The starting design is a nanobody modelled against a DUF1653 domain-containing protein from Parabacteroides goldsteinii. Structures and binding effects here are model predictions, so experiments might show something different.

Target: MKHTKEQIEEIRNLLLERELADRVLSSTKTKGKYYLVLNVARDTLNPKGERSIIYIALFGNYDIWVMPEDVFYGSRKVDGINYPMFDYAIEDDEAMDAILSWYDYNKERNNLGDNDDNLKQSW

Starting design: EVQLVESGGGLVQAGGSLRLFCAASGFTVSDYAMAWLRQAPGKRREWVALITSSGSTNYADSVKDRFTISRDNAKNTVSLQMNSLKPEDTAIYFCARDPVAPGSLWGQGTQVTVSS

The two are predicted to dock like this:
Amino acid sequence: MKHTKEQIEEIRNLLLERELADRVLSSTKTKGKYYLVLNVARDTLNPKGERSIIYIALFGNYDIWVMPEDVFYGSRKVDGINYPMFDYAIEDDEAMDAILSWYDYNKERNNLGDNDDNLKQSW
Amino acid sequence: EVQLVESGGGLVQAGGSLRLFCAASGFTVSDYAMAWLRQAPGKRREWVALITSSGSTNYADSVKDRFTISRDNAKNTVSLQMNSLKPEDTAIYFCARDPVAPGSLWGQGTQVTVSS
């Protein structure tokens, strides 16, 4: 963990206050992998069809991904037991640490002054 | 005005059944993912059942084959049929629109209590 307990509690409380807590998810497939939902989108080529979830990986290069809604909300079978693809992670300290690391990455990469407006923009 | 109102909660004995209803106003339920989640005292809020805008359904393993989510587009409602209820199902049940997305909408919840 790269951040203090105080920083982790501060970001958790901020996400709860801003009603963003439900967007922070963990993979049930890969331990220690966390994601943030950015939006839900429709396809211009199939506007009445399935929507897609737009999300960012809170690790590695912080890539933005798209996943069809039915797959995102789906499940996978492990040893006869069904698991959801993702689970809520607001109470996971590692997830909060990953969000703070993503914010730090954006500040360093931006190199333009790195003020509070950039934090708002990242959300 | 966009709103979700849950109803149908109450006290029921183990092994019994209950049907929850979620009435939506200000939007069409079939245009969104609609879900039921629950929270017991001292526990994390957990996902229970979901129906996507396309109509695909999914369930938490703990309720699979006992609970059924459905929607009635004519009445603009989502319901949760809960069968073979266990004391572990005791919780406040919430209806939600787009439960992981920006602008998610939540009802105030309805209490379900399963006595042994």
């Amino acid at each position: 963990m790269k951040h203090t307990k105080e920083q982790i509690e501060e970001i958790r409380n901020l996400l709860l206050e801003r009603e963003l807590a439900d967007r922070v998810l963990s993979s049930t497939k890969t331990k220690g992998k966390y994601y943030l939902v950015l939006n839900v989108a429709r396809d211009t080529l199939n506007p009445k069809g399935e929507r897609s979830i737009i999300y960012i990986a809170l690790f590695g290069n912080y890539d933005i991904w798209v996943m069809p809604e039915d797959v995102f909300y789906g499940s996978r079978k492990v040893d006869g037991i069904n698991y959801p693809m993702f689970d809520y992670a607001i109470e996971d300290d590692e997830a909060m640490d990953a969000i703070l690391s993503w914010y730090d990455y954006n500040k360093e990469r931006n190199n333009l002054g790195d003020n509070d407006d950039n934090l708002k923009q990242s959300w | 005005e966009v709103q979700l109102v849950e109803s149908g909660g109450g006290l029921v004995q183990a092994g019994g059944s209950l049907r929850l209803f979620c009435a939506a106003s200000g939007f069409t339920v079939s245009d969104y993912a609609m879900a039921w989640l629950r929270q017991a005292p001292g526990k994390r809020r957990e996902w229970v059942a979901l129906i996507t805008s396309s109509g695909s359904t999914n369930y938490a393993d703990s309720v699979k084959d006992r609970f059924t989510i459905s929607r009635d587009n004519a009445k603009n409602t989502v319901s949760l049929q809960m069968n073979s209820l266990k004391p572990e199902d005791t919780a406040i049940y919430f209806c939600a629109r787009d439960p992981v997305a920006p602008g998610s909408l939540w009802g105030q919840g309805t209490q379900v209590t399963v006595s042994s």

Residues are numbered sequentially along each chain, not by an antibody scheme. The binder's CDR2 lies against a helical patch formed by target E69, D70 and Y73, with binder T52, S54 and S56 all hydrogen bonding to D70. In CDR3, D98 forms a salt bridge with target R51, and V100 rests against target L25, V37, Y73 and Y88. Framework residues R45 and W106 reach target D22. This design is the first reference; each variant is built on the current reference and compared with it.

N58L, in CDR2, is predicted to weaken binding. Asparagine hydrogen bonds to the backbone of target Y73 and touches G74, whereas leucine only leans on Y73. That small nonpolar contact probably does not repay the lost bond.

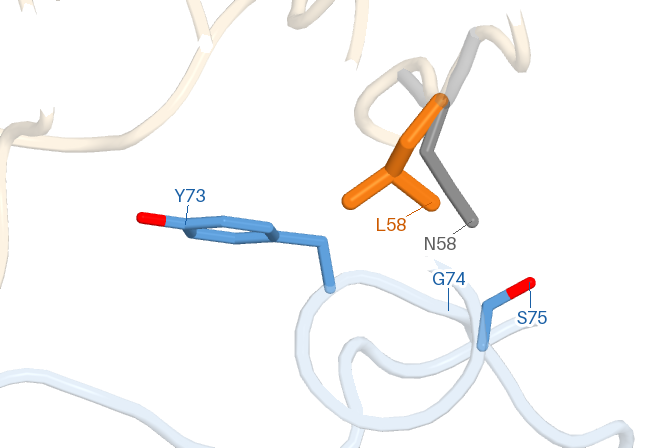
N58L beside target Y73, G74 and S75, with the old side chain gray, the new one orange and target residues blue. Here and below, any dashes link polar atoms that lie close in one sampled model; some don't hold up in repeat predictions, and the text doesn't count them.

N58F leaves predicted affinity about the same. The hydrogen bond again disappears, but the ring spreads across target D70, Y73 and G74, and this broader contact may compensate. The starting design remains the reference.

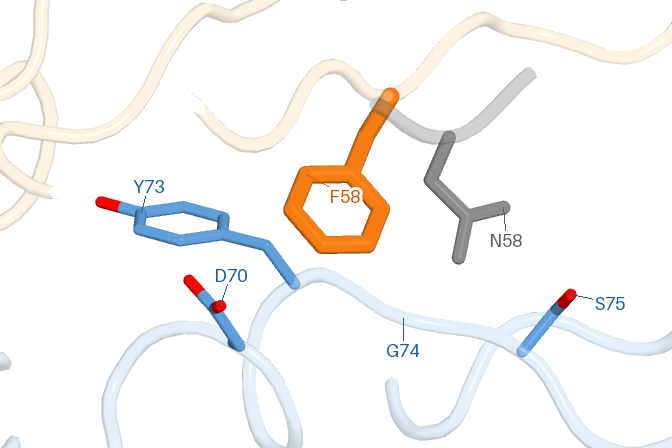
N58F with target D70, Y73, G74 and S75.

N58F+V100I+A101Y comes out ahead in the prediction and becomes the reference. In CDR3, A101 only grazed the target, while tyrosine lies against target V37, V40 and I53 and hydrogen bonds to E69 and Y73. Binder I100 trades valine's contacts for target D22 and F72 and a backbone hydrogen bond to R23. Since N58F alone was neutral, the CDR3 pair probably matters, though neither mutation can be credited separately.

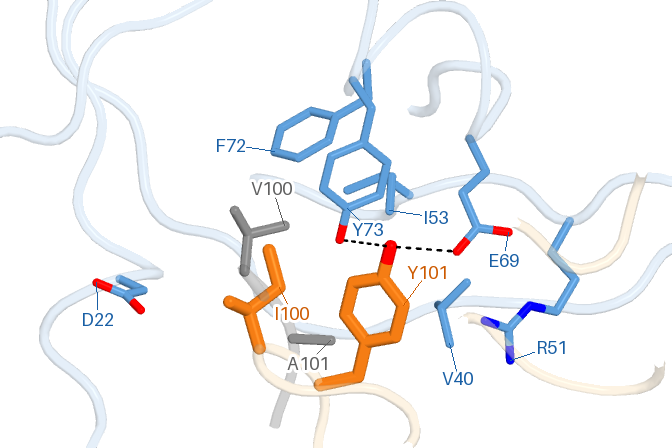
V100I and A101Y among target D22, V40, I53, E69, F72 and Y73.

I100P+Y101V+P102R is expected to reduce affinity sharply. Proline gives up the backbone bond from position 100 to target R23. Valine makes its own bond to R23 but loses those to target E69 and Y73, and arginine only skims target R23 and N39, where P102 was seated. Any of these changes could contribute.

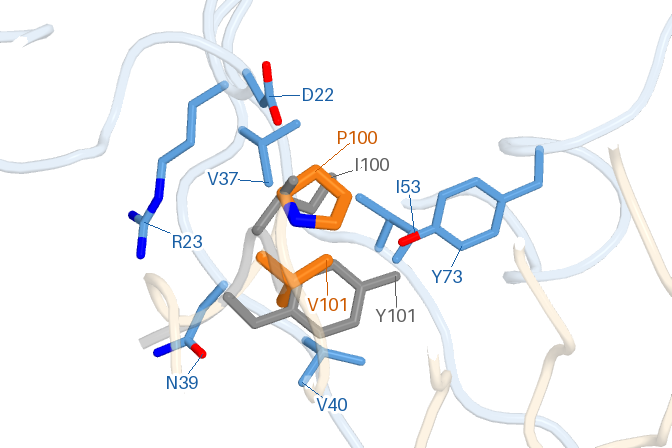
I100P and Y101V near target D22, R23, V37, V40 and Y73.

With S53M+Y101K+P102Q, predicted binding is essentially unchanged, and the reference stays. Lysine keeps only target V40 from tyrosine's partners. However, M53 in CDR2 reaches target K48 and R51, Q102 moves to target L20, and framework R44 gains a salt bridge with target E91. These additions may offset the missing ring.

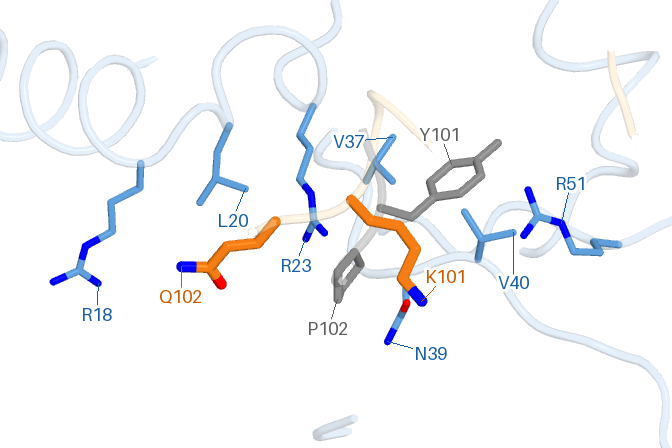
Y101K and P102Q with target L20, R23, N39 and V40.

P99Y is predicted to strengthen binding and is carried forward. In the reference, this CDR3 proline has no stable partner, whereas tyrosine rests on target D22. The salt bridge between binder R44 and target E91 also appears. The benefit may come from the added contacts or from freeing the backbone of proline's constraint.

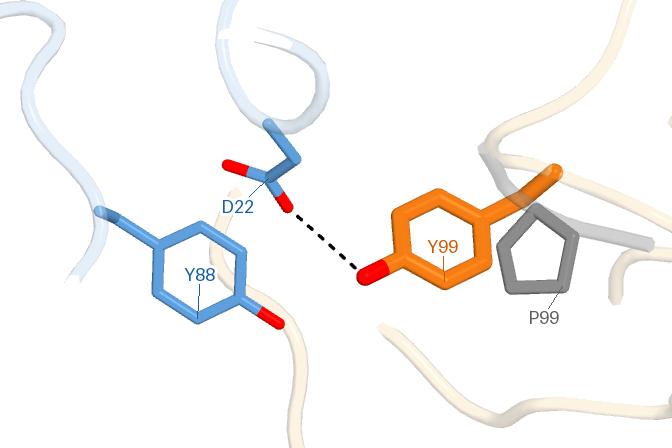
P99Y beside target D22 and Y88.

A33M, in CDR1, is expected to help, and it joins the reference. Alanine only brushes target R51 and E69, and methionine makes similarly faint contact with these and Y73. The contacts do not explain the gain.

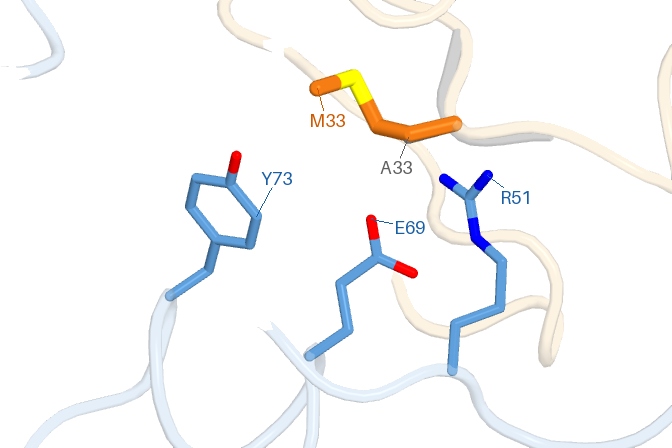
A33M near target R51, E69 and Y73.

S56N makes no appreciable difference to the prediction and is not kept. Asparagine preserves serine's hydrogen bond to target D70 and adds some packing there, suggesting that either small polar side chain serves.

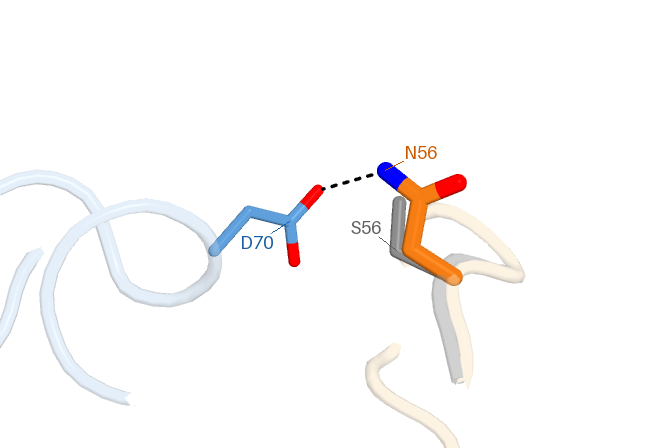
S56N next to target D70.

Predicted affinity is lower with Y101V. Valine touches target N39 and V40 and bonds through its backbone to R23, but loses V37, I53 and the hydrogen bonds to E69 and Y73. It probably lacks the reach and polar tip needed to bridge the target's strands and helix.

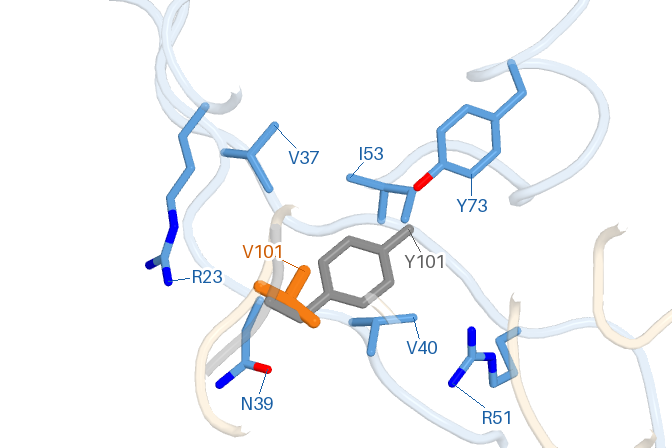
Y101V among target R23, V37, N39, V40, I53 and Y73.

S54E comes out far behind in the prediction. Serine's hydrogen bond to target D70 is lost, glutamate finds no lasting partner, and the binder shifts, also losing the salt bridge from its D31 to target K48. Repulsion from the acidic patch at target E69 and D70 is a likely cause.

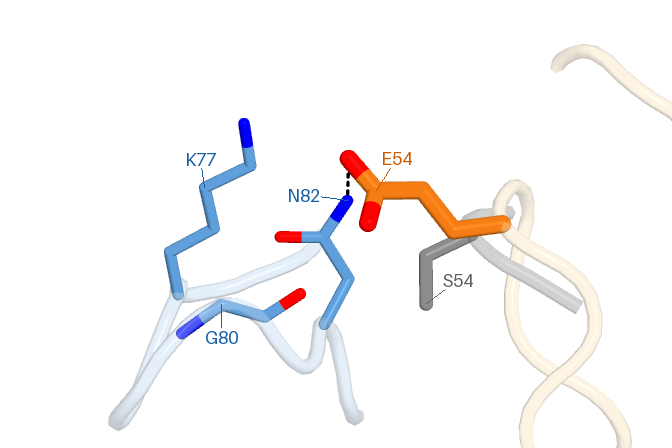
S54E with target K77, G80 and N82, the old binder overlaid on the new pose.

M33N+Y99K+I100K is expected to hurt badly. The variant has no reliably modelled placement, so its contacts cannot be read. Binder Y99 and I100 had both packed against target D22, with I100 also on V37. Flexible, charged lysines may replace that packing poorly, but the effects of the mutations cannot be separated.

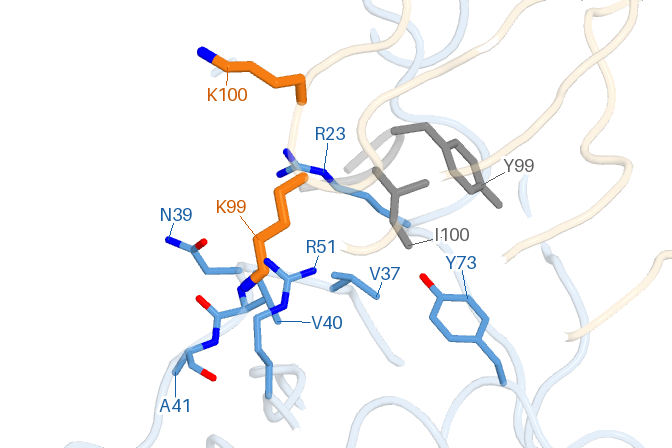
Y99K and I100K laid onto the earlier pose, near target R23, V37, V40 and Y73.

Y32F comes out level with the reference in the prediction and is not adopted. Either ring sits at the margin of target R42 and R51, so the hydroxyl at this CDR1 position appears to contribute little.

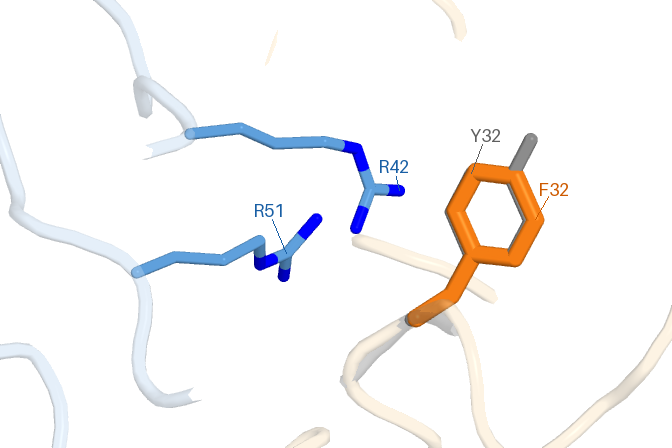
Y32F beside target R42 and R51.

D98Y is predicted to weaken binding greatly. The salt bridge to target R51 disappears and the binder adopts a different pose, with tyrosine against target E19. This suggests that the charge pair helps fix the position of CDR3.

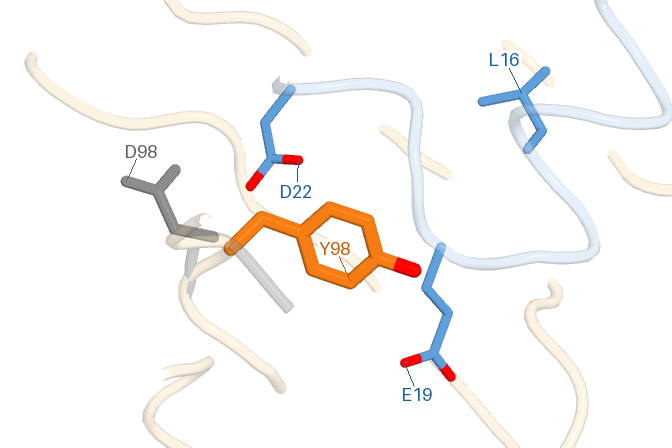
D98Y with target L16, E19 and D22, the old binder overlaid on the new pose.

For Y101W, predicted affinity is much lower. Tryptophan retains contact with target V37, V40 and I53 and adds N39, yet makes neither hydrogen bond to E69 or Y73. Aromatic bulk alone apparently cannot stand in for tyrosine's shape and hydroxyl.

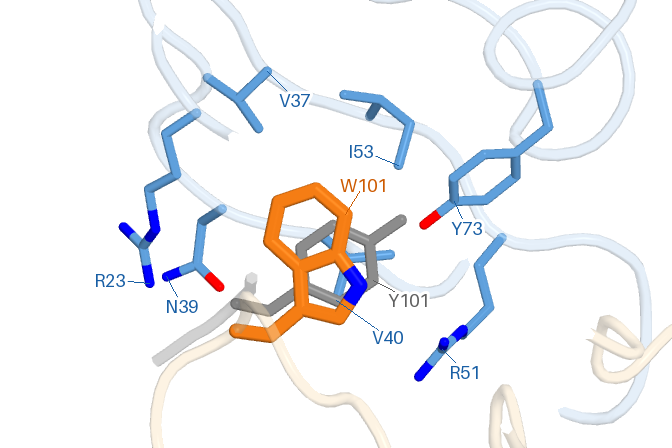
Y101W among target V37, N39, V40, I53 and Y73.

Y101L is expected to reduce affinity substantially. Leucine reaches only target N39 and V40 and loses tyrosine's hydrogen bonds. Neighboring bonds from binder Y99 to target D22 and from binder I100 to target R23 also go, so the disturbance seems to spread along the loop.

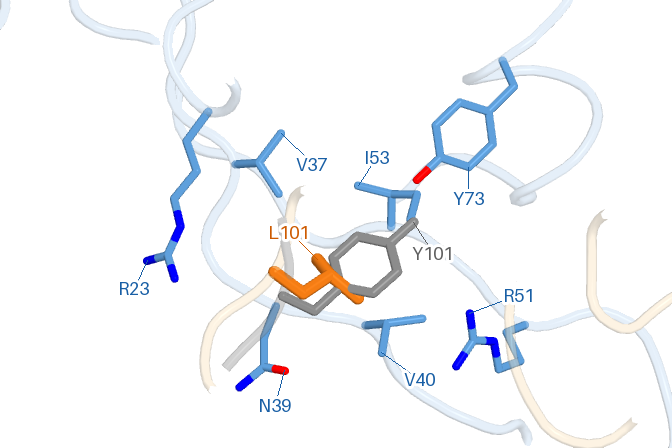
Y101L with target R23, V37, N39, V40 and Y73.

Y32D+S54R+Y101D falls far behind in the prediction, with no dependable binding orientation. It removes a peripheral ring at position 32, the serine that bonds to target D70, and the tyrosine that covers target V37, V40 and I53. Aspartate probably suits that nonpolar surface near target E69 poorly, though no single mutation can be blamed.

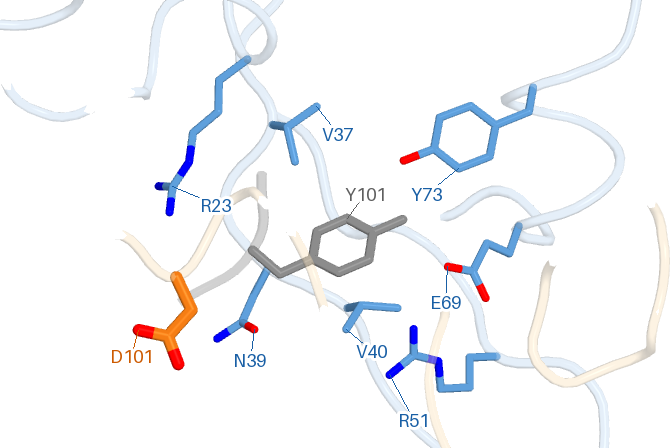
Y101D laid onto the earlier pose, near target V37, V40, E69 and Y73.

F58L is predicted to weaken binding markedly. Phenylalanine spans target D70, Y73 and G74, while leucine touches only Y73. As with N58L, leucine seems to fall short because it offers neither a broad ring nor a hydrogen bond.

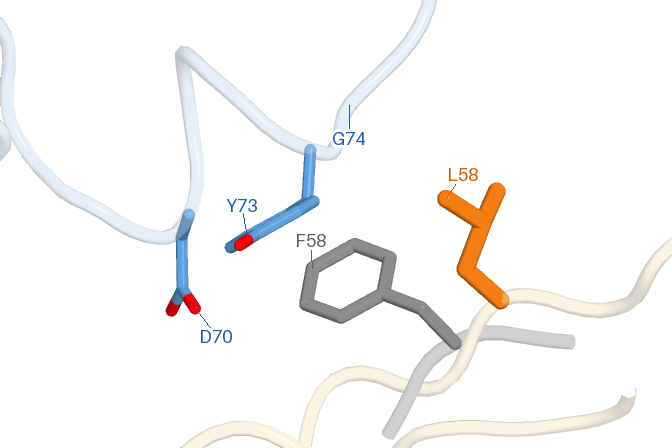
F58L beside target D70, Y73 and G74.

I100Y is expected to hurt considerably. Tyrosine keeps isoleucine's contacts with target D22, V37 and R23, and adds F72, Y88 and a hydrogen bond to the D22 backbone. Binder Y99, however, loses its own bond to D22. The larger ring may crowd its neighbor, but the contacts alone do not account for so large a drop.

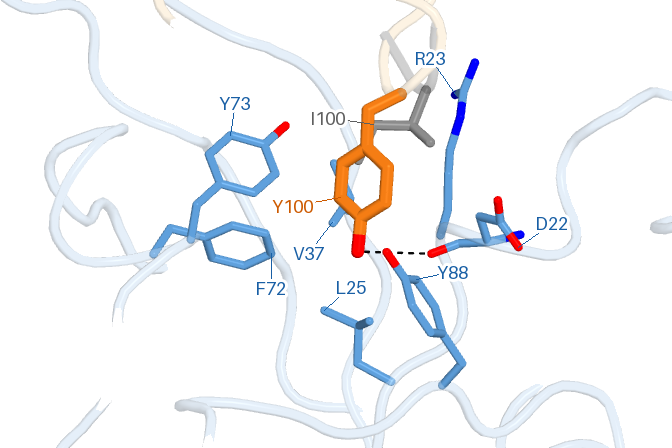
I100Y among target D22, R23, V37, F72 and Y88.

With D98N, predicted affinity is far lower, and the binder can no longer be placed with confidence. Asparagine is close to aspartate in size but cannot form the salt bridge to target R51. Together with D98Y, this points to the negative charge as the important feature.

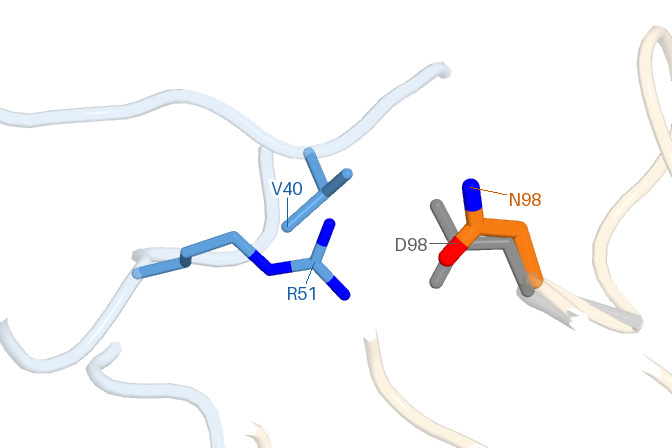
D98N laid onto the earlier pose, with target V40 and R51.

The best design overall is A33M+N58F+P99Y+V100I+A101Y relative to the start. It comes out far ahead of the starting design in the prediction, and its interface is modelled with confidence.

Final design: EVQLVESGGGLVQAGGSLRLFCAASGFTVSDYMMAWLRQAPGKRREWVALITSSGSTFYADSVKDRFTISRDNAKNTVSLQMNSLKPEDTAIYFCARDYIYPGSLWGQGTQVTVSS

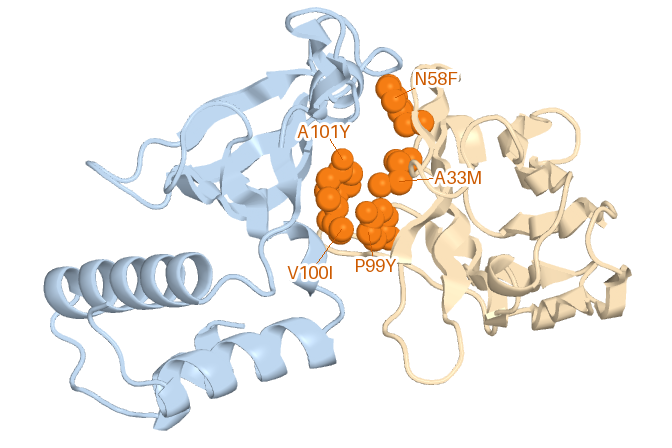
The final complex, with the target pale blue, the binder pale orange and side chains that differ from the start as orange spheres.

Against this target, the predictions favor an interface carried by CDR3 and CDR2. In CDR3, they favor aspartate at 98 to pair with target R51, tyrosine at 99 against target D22, and isoleucine at 100 against target D22 and V37. Tyrosine is preferred at 101, where it covers target V37, V40 and I53 while hydrogen bonding to E69 and Y73; lysine is tolerated there in one combination with other mutations. In CDR2, they favor small hydrogen bond donors facing target D70, serine at 54 and serine or asparagine at 56, with phenylalanine at 58 across target D70, Y73 and G74. In CDR1, methionine at 33 is favored for unclear reasons, and 32 accepts tyrosine or phenylalanine. The predictions argue against removing the charge at binder position 98, placing an acid at 54, using leucine at 58, enlarging 100 to tyrosine, or replacing Y101 with valine, leucine or tryptophan.